The target is a DUF2019 domain-containing protein from Rhodopseudomonas.

Target sequence: MSGTSNSTMTAGELLDRYIELSIQQGTAIDLSDGSQINRLGSKIFRINDELKSRSGDQRRILFGLLSHQNPYVRYNAATSLIRIFPVEARNVLQTIADSKWYPLAGHAGMYLHMLDTRIVNWPKPGSAD

Starting nanobody, numbered sequentially along the chain: QVQLVESGGGLVQTGDSLRLSCAASGRTRSIGIMGWFRQAPGKERELVAAIDTENGRTYYADFAKGRFTISRDNAKNMLYLRMSSLKPEDTAVYYCAAFMMTSDGDLVGNLMYWGQGTQVTVSS

Structure prediction before any mutation:
């Protein structure tokens, strides 16, 4: 109804919204609509942050999205899960980077490269700090 | 929110140098990586160079190595791209981009901000 705060939404509602926003962001990326990319990215980040803040780190609910048919959903889920499911998330990002589906392949490639140079050791499983 | 505004583009000749600037404002302390991308007509947007705002490490696409230099002025929240030995194939719109970082240091790949772009045209 209104612009409901993420804190009042169920995990399932946040998951559905995450998917919807990721698909919309993908359209904006394909159209090179920078302002929409930015706006949608901020909304997705707030959902990620809300899930992270919930008991037991509820970002885990995004795991099934690593195999979603939409590559932008897979990309976003992988970046949200990189510390929790590092092997699975990294594999998804690498597959996208190798696909040559630009611009998303470029985003995935740059993200992986920066991650590797910044973090000598990959995040430990269950690390939600 | 982060806002990015590029400047410094223009028409130059083959072999010239040019410096692009990007002014960042807003939640700039949350920026983990800044970078430059470019898009020529009819082509995909491609990475040119990036810099990690915490450790200062830089990364360059193969076509940029040896010719382009990315740098950042932390005090002014400015990102620069110094381009030398410019070629007609460098003609493109150049975009500044920022990848955000959480307070605990996670790079957030799905939260990326773009500027409006600045045109660089290199004539023969």
């Amino acid at each position: 109804m209104s612009g409901t705060s993420n804190s009042t939404m169920t995990a399932g509602e946040l998951l559905d919204r995450y998917i919807e926003l990721s698909i919309q962001q993908g359209t904006a990326i394909d159209l090179s609509d920078g302002s929409q990319i930015n706006r949608l990215g901020s909304k997705i980040f707030r959902i990620n942050d809300e899930l992270k803040s919930r008991s037991g780190d509820q970002r885990r609910i995004l795991f099934g999205l690593l195999s979603h048919q939409n590559p932008y959903v897979r990309y976003n889920a992988a970046t949200s899960l990189i510390r929790i499911f590092p092997v699975e998330a990294r594999n998804v990002l690498q597959t996208i980077a190798d696909s040559k589906w630009y611009p998303l392949a470029g985003h995935a490639g740059m993200y992986l490269h920066m991650l590797d140079t910044r973090i000598v050791n990959w995040p430990k499983p269950g690390s939600a700090d | 929110q982060v806002q990015l505004v590029e400047s410094g583009g223009g028409l130059v000749q083959t072999g010239d140098s040019l410096r692009l600037s990007c002014a960042a404002s807003g939640r700039t302390r949350s920026i983990g990586i800044m970078g430059w991308f470019r898009q020529a007509p009819g082509k995909e947007r491609e990475l040119v160079a990036a810099i990690d705002t915490e450790n200062g490490r830089t990364y360059y696409a193969d076509f940029a190595k040896g010719r382009f230099t990315i740098s950042r002025d932390n005090a002014k929240n400015m990102l620069y791209l110094r381009m030398s030995s410019l070629k007609p194939e460098d003609t493109a719109v150049y975009y500044c981009a920022a990848f955000m970082m959480t307070s605990d240091g996670d790079l957030v790949g799905n939260l990326m901000y773009w500027g409006q772009g600045t045109q660089v045209t290199v004539s023969s």

All structures here are computed, and every effect on binding is a prediction drawn from how a model scored the interface, with nothing measured.

## Mutant 1

R57Y in CDR2, with F99W, G109K and N110G in CDR3, scored far below the starting design, which remained the parent. No reliable pose emerged, so only the old contacts could be examined. F99 had rested on target M110, the backbone of G109 had hydrogen-bonded to target Y75, and N110 had lain against target I44 and N76. R57 had no consistent partner. Extra bulk at 99 or 109 may have crowded the loop, but no single replacement could be blamed.

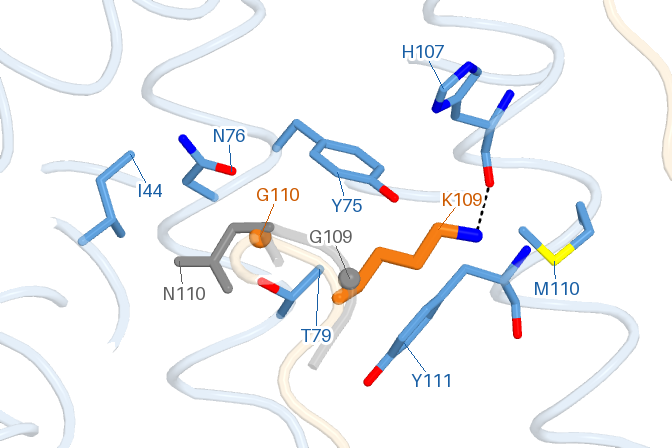
N110G and G109K near target I44, Y75 and N76, with old side chains gray, new ones orange and target residues blue. These views use one predicted model apiece and draw its polar contacts as dashes; only those that persist from model to model count as bonds in the text.

## Mutant 2

T58A in CDR2, with F99M and N110Q in CDR3, scored above the parent. Q110 kept the asparagine's packing against target I44 and N76, added hydrogen bonds to target T79 and S80, and bonded through its backbone to target Q25. Glutamine is longer by a methylene, which plausibly brought its amide within reach of those hydroxyls. Flexible M99 leaned on target Y111 instead of M110, while A58 only grazed target H113. All three were carried forward, their separate contributions unresolved.

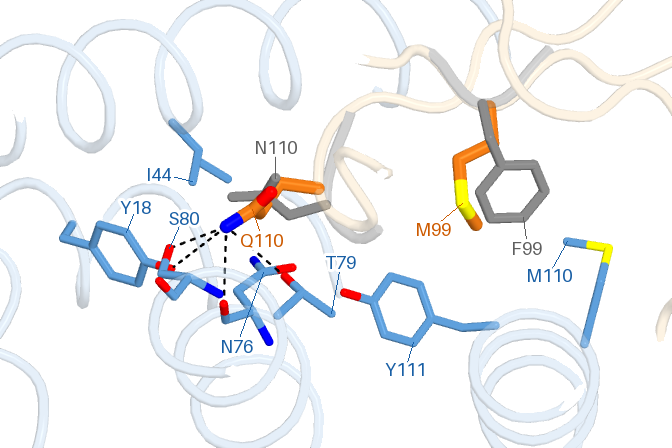
N110Q and F99M with target I44, N76, T79, S80, M110 and Y111.

## Mutant 3

G32F in CDR1, N55Y in CDR2 and L107M in CDR3 were together inferior by the score. F32 reached target V120 but gave up the glycine's backbone hydrogen bond to target R118. M107 stayed on target Y111 while exchanging M114 and R118 for L115 and W122, and Y55 made little contact. Binder E54 and G105 also lost contacts with R118, suggesting that the new hydrophobic packing did not repay a looser hold on this arginine.

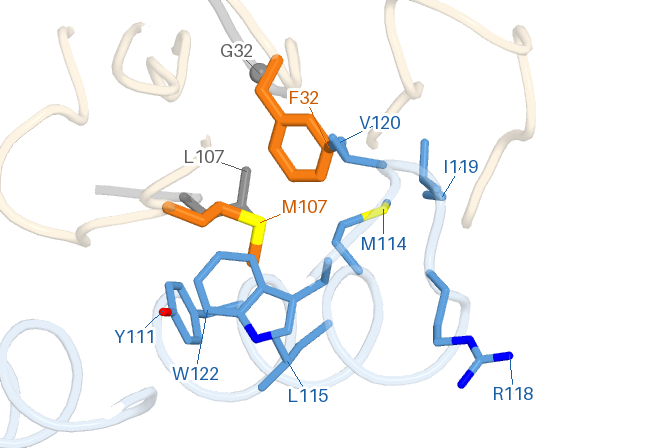
L107M and G32F with target Y111, M114, L115, R118, V120 and W122.

## Mutant 4

The combination of I33V in CDR1, D52N in CDR2, and T102D and Q110S in CDR3 scored below the parent. Short S110 still touched target I44 but made none of the glutamine's hydrogen bonds. Neutral N52 traded a salt bridge with target R118 for contacts with target I119. V33 stayed on target M114, and D102 gained a salt bridge with target K52, apparently too little to offset the losses.

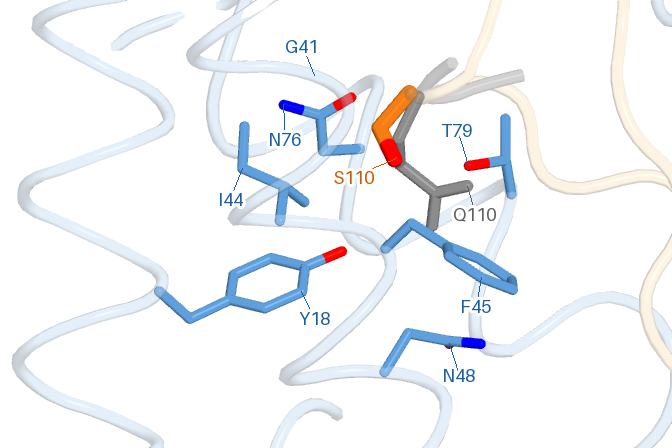
Q110S with target I44, N76 and T79.

## Mutant 5

With D52M, Q110T, L111T and Y113T, the design scored far below the parent. The pose shifted, and M52 lay on target I119 and W122 with no charge to offer R118. In CDR3, T110 lost the glutamine's polar network, L111's packing on target G41, S42 and F45 gave way to T111 on H107, and T113 hardly reached target N38. Short, branched threonines probably could not span the same distances.

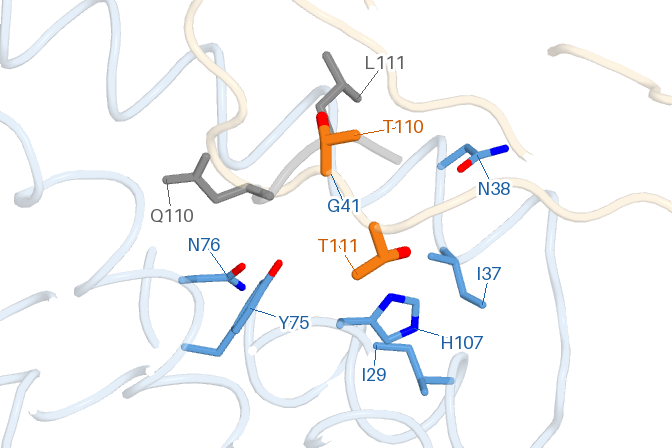
Q110T and L111T with target N38, G41, Y75, N76 and H107.

## Mutant 6

E54D and Y59F in CDR2, alongside G109N and L111G in CDR3, proved inferior by the score. The shorter D54 drew back from target R118, whereas F59 packed on target H113 as tyrosine had. N109 met target N76 but lacked the backbone bond to target Y75, and G111 had no side chain to cover target S42 and F45. Binder Q110, between them, lost its contacts with target Q25 and N76, so its placement may depend on its neighbors.

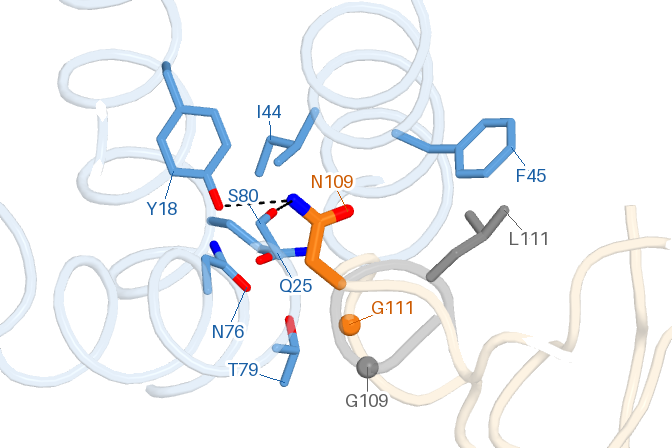
G109N and L111G with target Q25, F45 and N76.

## Mutant 7

I33A, alone in CDR1, scored far above the parent and was carried forward. Alanine packed on target M114 just as isoleucine had, and the gains appeared elsewhere. Binder D52 hydrogen-bonded to target T117, binder N55 bonded to that residue's backbone, and binder M99 reached target M110. The likely reading is that the smaller side chain let nearby loops settle against this helix. Valine had been tried here only among other replacements, so it offered no clean comparison.

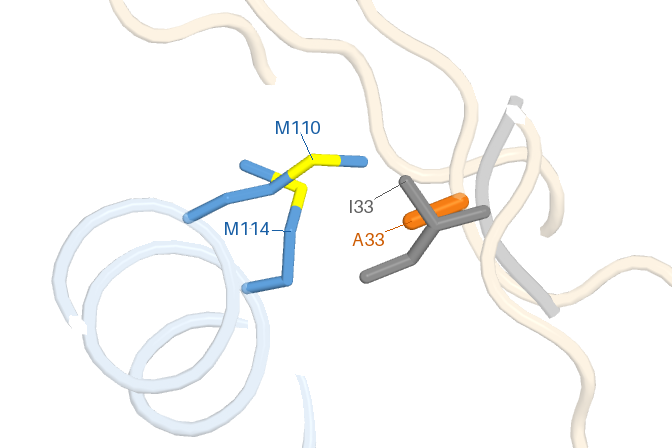
I33A with target M110 and M114.

## Mutant 8

On its own, D52N scored below the new parent. Asparagine kept a hydrogen bond to target T117, added one to its backbone and packed on target M114, but lost the aspartate's packing and salt bridge with target R118. Because the two side chains are nearly the same size, the charge probably mattered in this setting. Binder Q110 also lost its bond to the backbone of target N76.

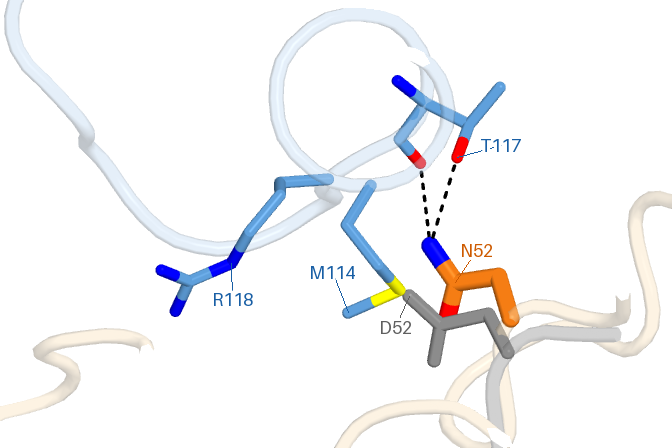
D52N with target M114, T117 and R118.

## Mutant 9

M99V, Q110P and M112L, all in CDR3, scored far below the parent. V99 scarcely reached target M110 and Y111, and L112 left target H107 as the pose moved. Q110 had been hydrogen-bonding to target Y18, Q25, N76, T79 and S80, whereas P110 retained only packing on target I44. Proline has neither a polar side chain nor a backbone NH, and it may also have bent the loop unfavorably.

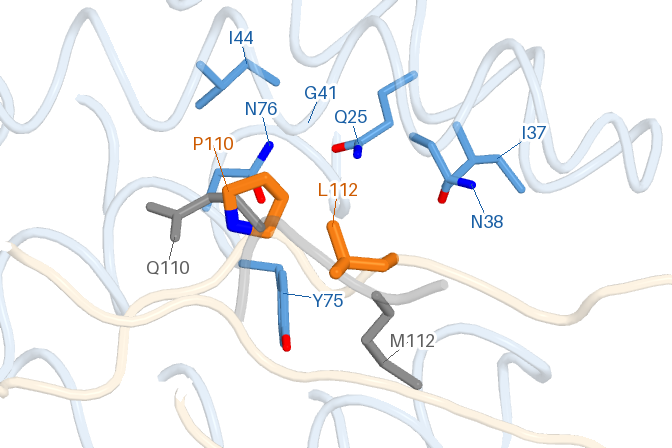
Q110P and M112L with target Q25, I37, N38, I44 and N76.

## Mutant 10

The single replacement L111Q scored level with the parent and was not kept. Glutamine preserved the leucine's packing on target G41 and added a hydrogen bond to target S42, while binder D106 lost its packing on target R83. This CDR3 position seemed to accept either a greasy or a polar side chain of similar reach, and an extra hydrogen bond did not in itself raise the score.

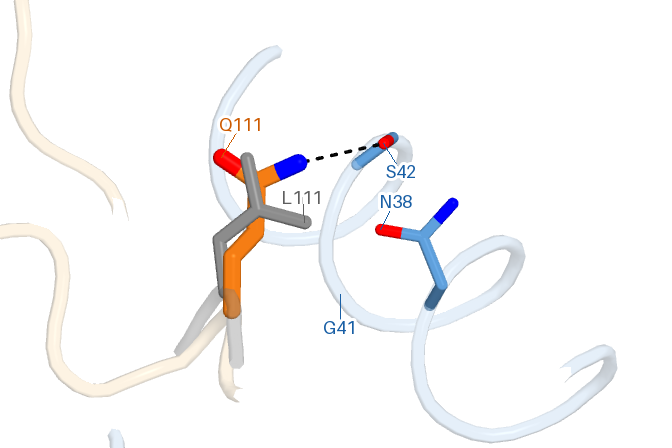
L111Q with target N38, G41 and S42.

## Mutant 11

D52N, Y59I and T102P yielded a design far inferior by the score. N52 held target T117 but not R118, while I59 and P102 kept their predecessors' partners, target H113 and F45. The pose nevertheless shifted, and binder G32 and L107 lost contacts with R118. The drop was larger than for D52N alone, implicating one or both companions, although their own contacts did not show why.

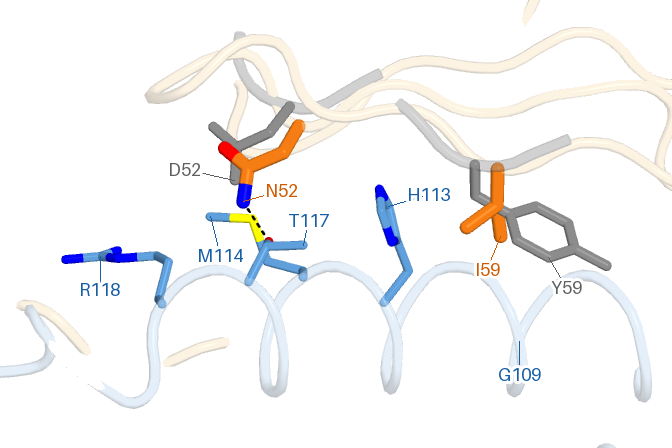
D52N and Y59I with target H113, T117 and R118.

## Mutant 12

M34L in CDR1, plus T53I and N55M in CDR2, scored far below the parent. Positions 34 and 53 had little target contact before or after. M55 packed on target T117 and N121 but could not reproduce the asparagine's hydrogen bond to the T117 backbone. That loss hardly explained so large a drop, and altered support of the loops remained a possibility.

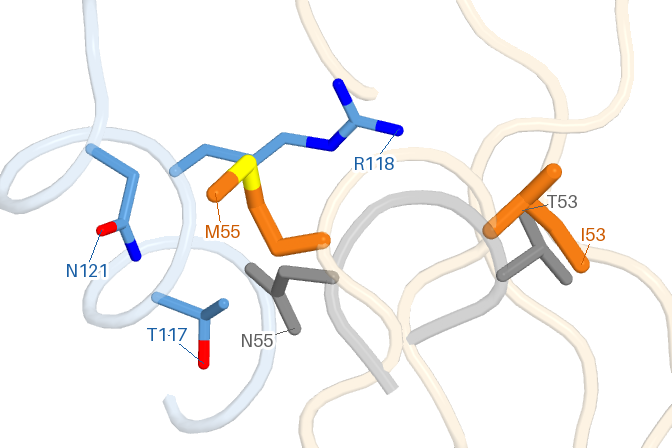
N55M and T53I with target T117, R118 and N121.

## Mutant 13

The mutant carrying D52Y, N55L, G109V and Y113R was far inferior by the score. Y52 turned to target M114, abandoning T117 and R118, and L55 only brushed T117, so both polar attachments to that threonine were gone. V109 replaced the backbone bond to target Y75 with packing on Y75, T79 and Y111, while R113 hydrogen-bonded to target N38 and S42. The pose shifted, perhaps to accommodate the added bulk.

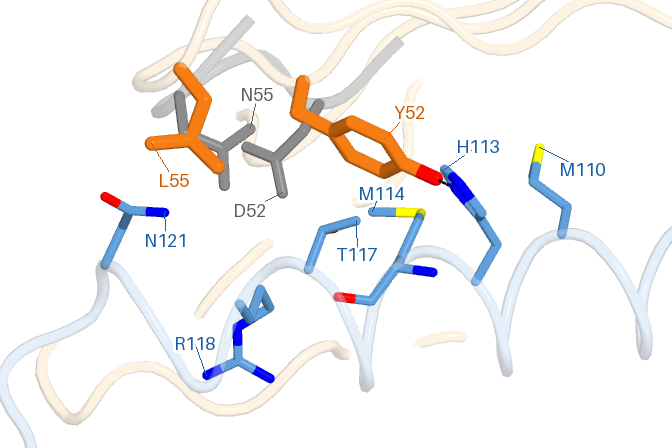
D52Y and N55L with target M114, T117 and R118.

## Mutant 14

Introducing A33W, M34F, E54W and Q110Y gave a design that scored far below the parent. W33 covered target M110 and M114, but binder F37 lost M110 and binder A50 lost M114, consistent with crowding where alanine had helped. F34 made no lasting contact, and W54 lay on target R118 without the glutamate's salt bridge. Y110 gained target F45 and N48 at the expense of hydrogen bonds to Y18, T79 and S80.

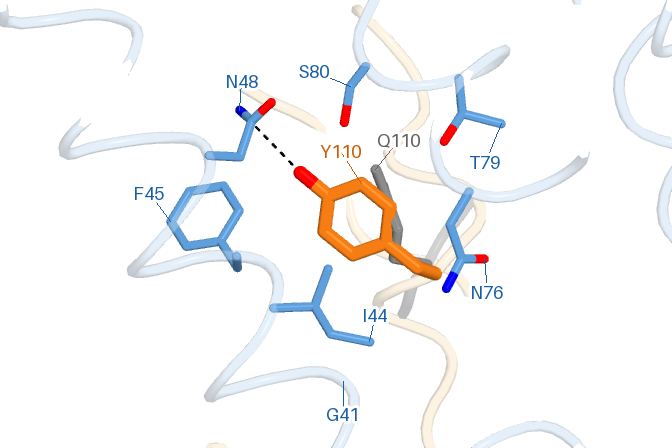
Q110Y with target F45, N48, T79 and S80.

## Mutant 15

The CDR3 replacements T102Y, D106E, Q110L and Y113Q scored far below the parent. Y102 spread from target F45 onto N48, D49 and K52, and E106 added salt bridges with target K52 and R59 to that with R83. Q113 stayed on target N38. However, L110 could form no side-chain hydrogen bonds, and in the shifted pose binder A33 and D52 lost contacts with target M114, T117 and R118. The new charge pairs apparently did not compensate.

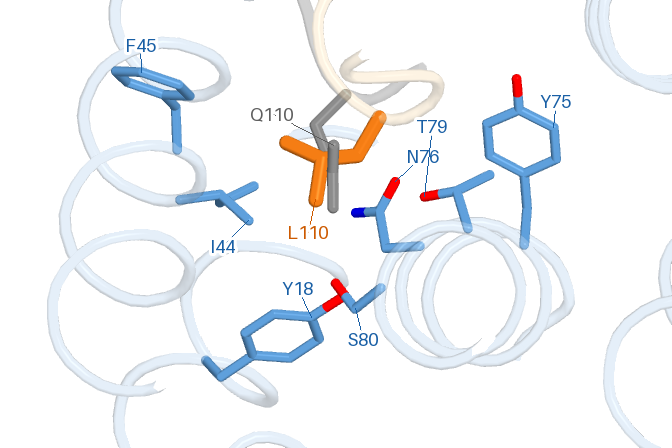
Q110L with target I44, N76, T79 and S80.

## Mutant 16

D52N, together with M101L, V108I and L111Q in CDR3, was superior by the score and became the parent. N52 again exchanged target R118 for M114 and the T117 backbone, though binder E54 still paired with R118. Q111 hydrogen-bonded to target S42 and the backbone of N38. L101 remained marginal to the interface, and I108 lost the valine's contact with target F45.

Alone, D52N had scored lower and L111Q level, so the gain presumably arose from the other replacements or from the combination. New contacts of binder A33, R45 and L47 with target M110, S32 and G106, respectively, suggested a small reseating, but did not identify the cause.

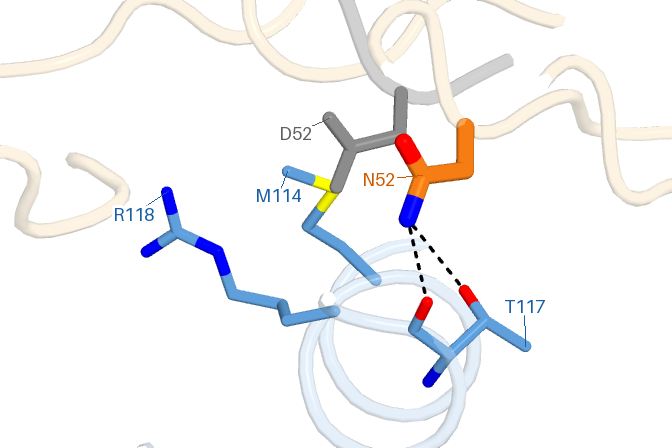
D52N with target M114, T117 and R118.

## The resulting design

Mutant 16 was the best overall and scored far above the start, with a confidently predicted interface. It carried I33A, D52N, T58A, F99M, M101L, V108I, N110Q and L111Q.

Final sequence: QVQLVESGGGLVQTGDSLRLSCAASGRTRSIGAMGWFRQAPGKERELVAAINTENGRAYYADFAKGRFTISRDNAKNMLYLRMSSLKPEDTAVYYCAAMMLTSDGDLIGQQMYWGQGTQVTVSS

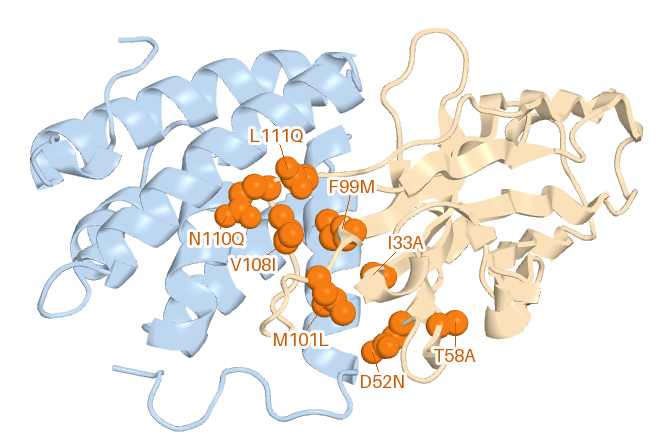
The final complex, with the target pale blue, the binder pale orange and side chains that differ from the start as orange spheres.

The predictions favor a close hydrophobic fit over target H107, M110, Y111 and M114, supplied by binder F37, L47, M99, L107 and M112. A small side chain at binder position 33, alanine, gave the clearest isolated gain.

They also favor polar CDR2 residues facing target T117 and R118: aspartate or, depending on context, asparagine at 52, glutamate at 54 and asparagine at 55. In CDR3, the preferred arrangement has D106 paired with target R83, G109 bonding through its backbone to target Y75, and Q110 reaching target Q25 and T79. Binder position 111 accepts leucine or glutamine near target G41 and S42.

The predictions argue against bulk at binder positions 33 and 109, hydrophobic replacements at 52, 54 and 55, and giving up glutamine at 110. These cautions come from mutants with several replacements, so each is tentative, but added packing or salt bridges repeatedly failed to make up for disturbing the existing polar contacts.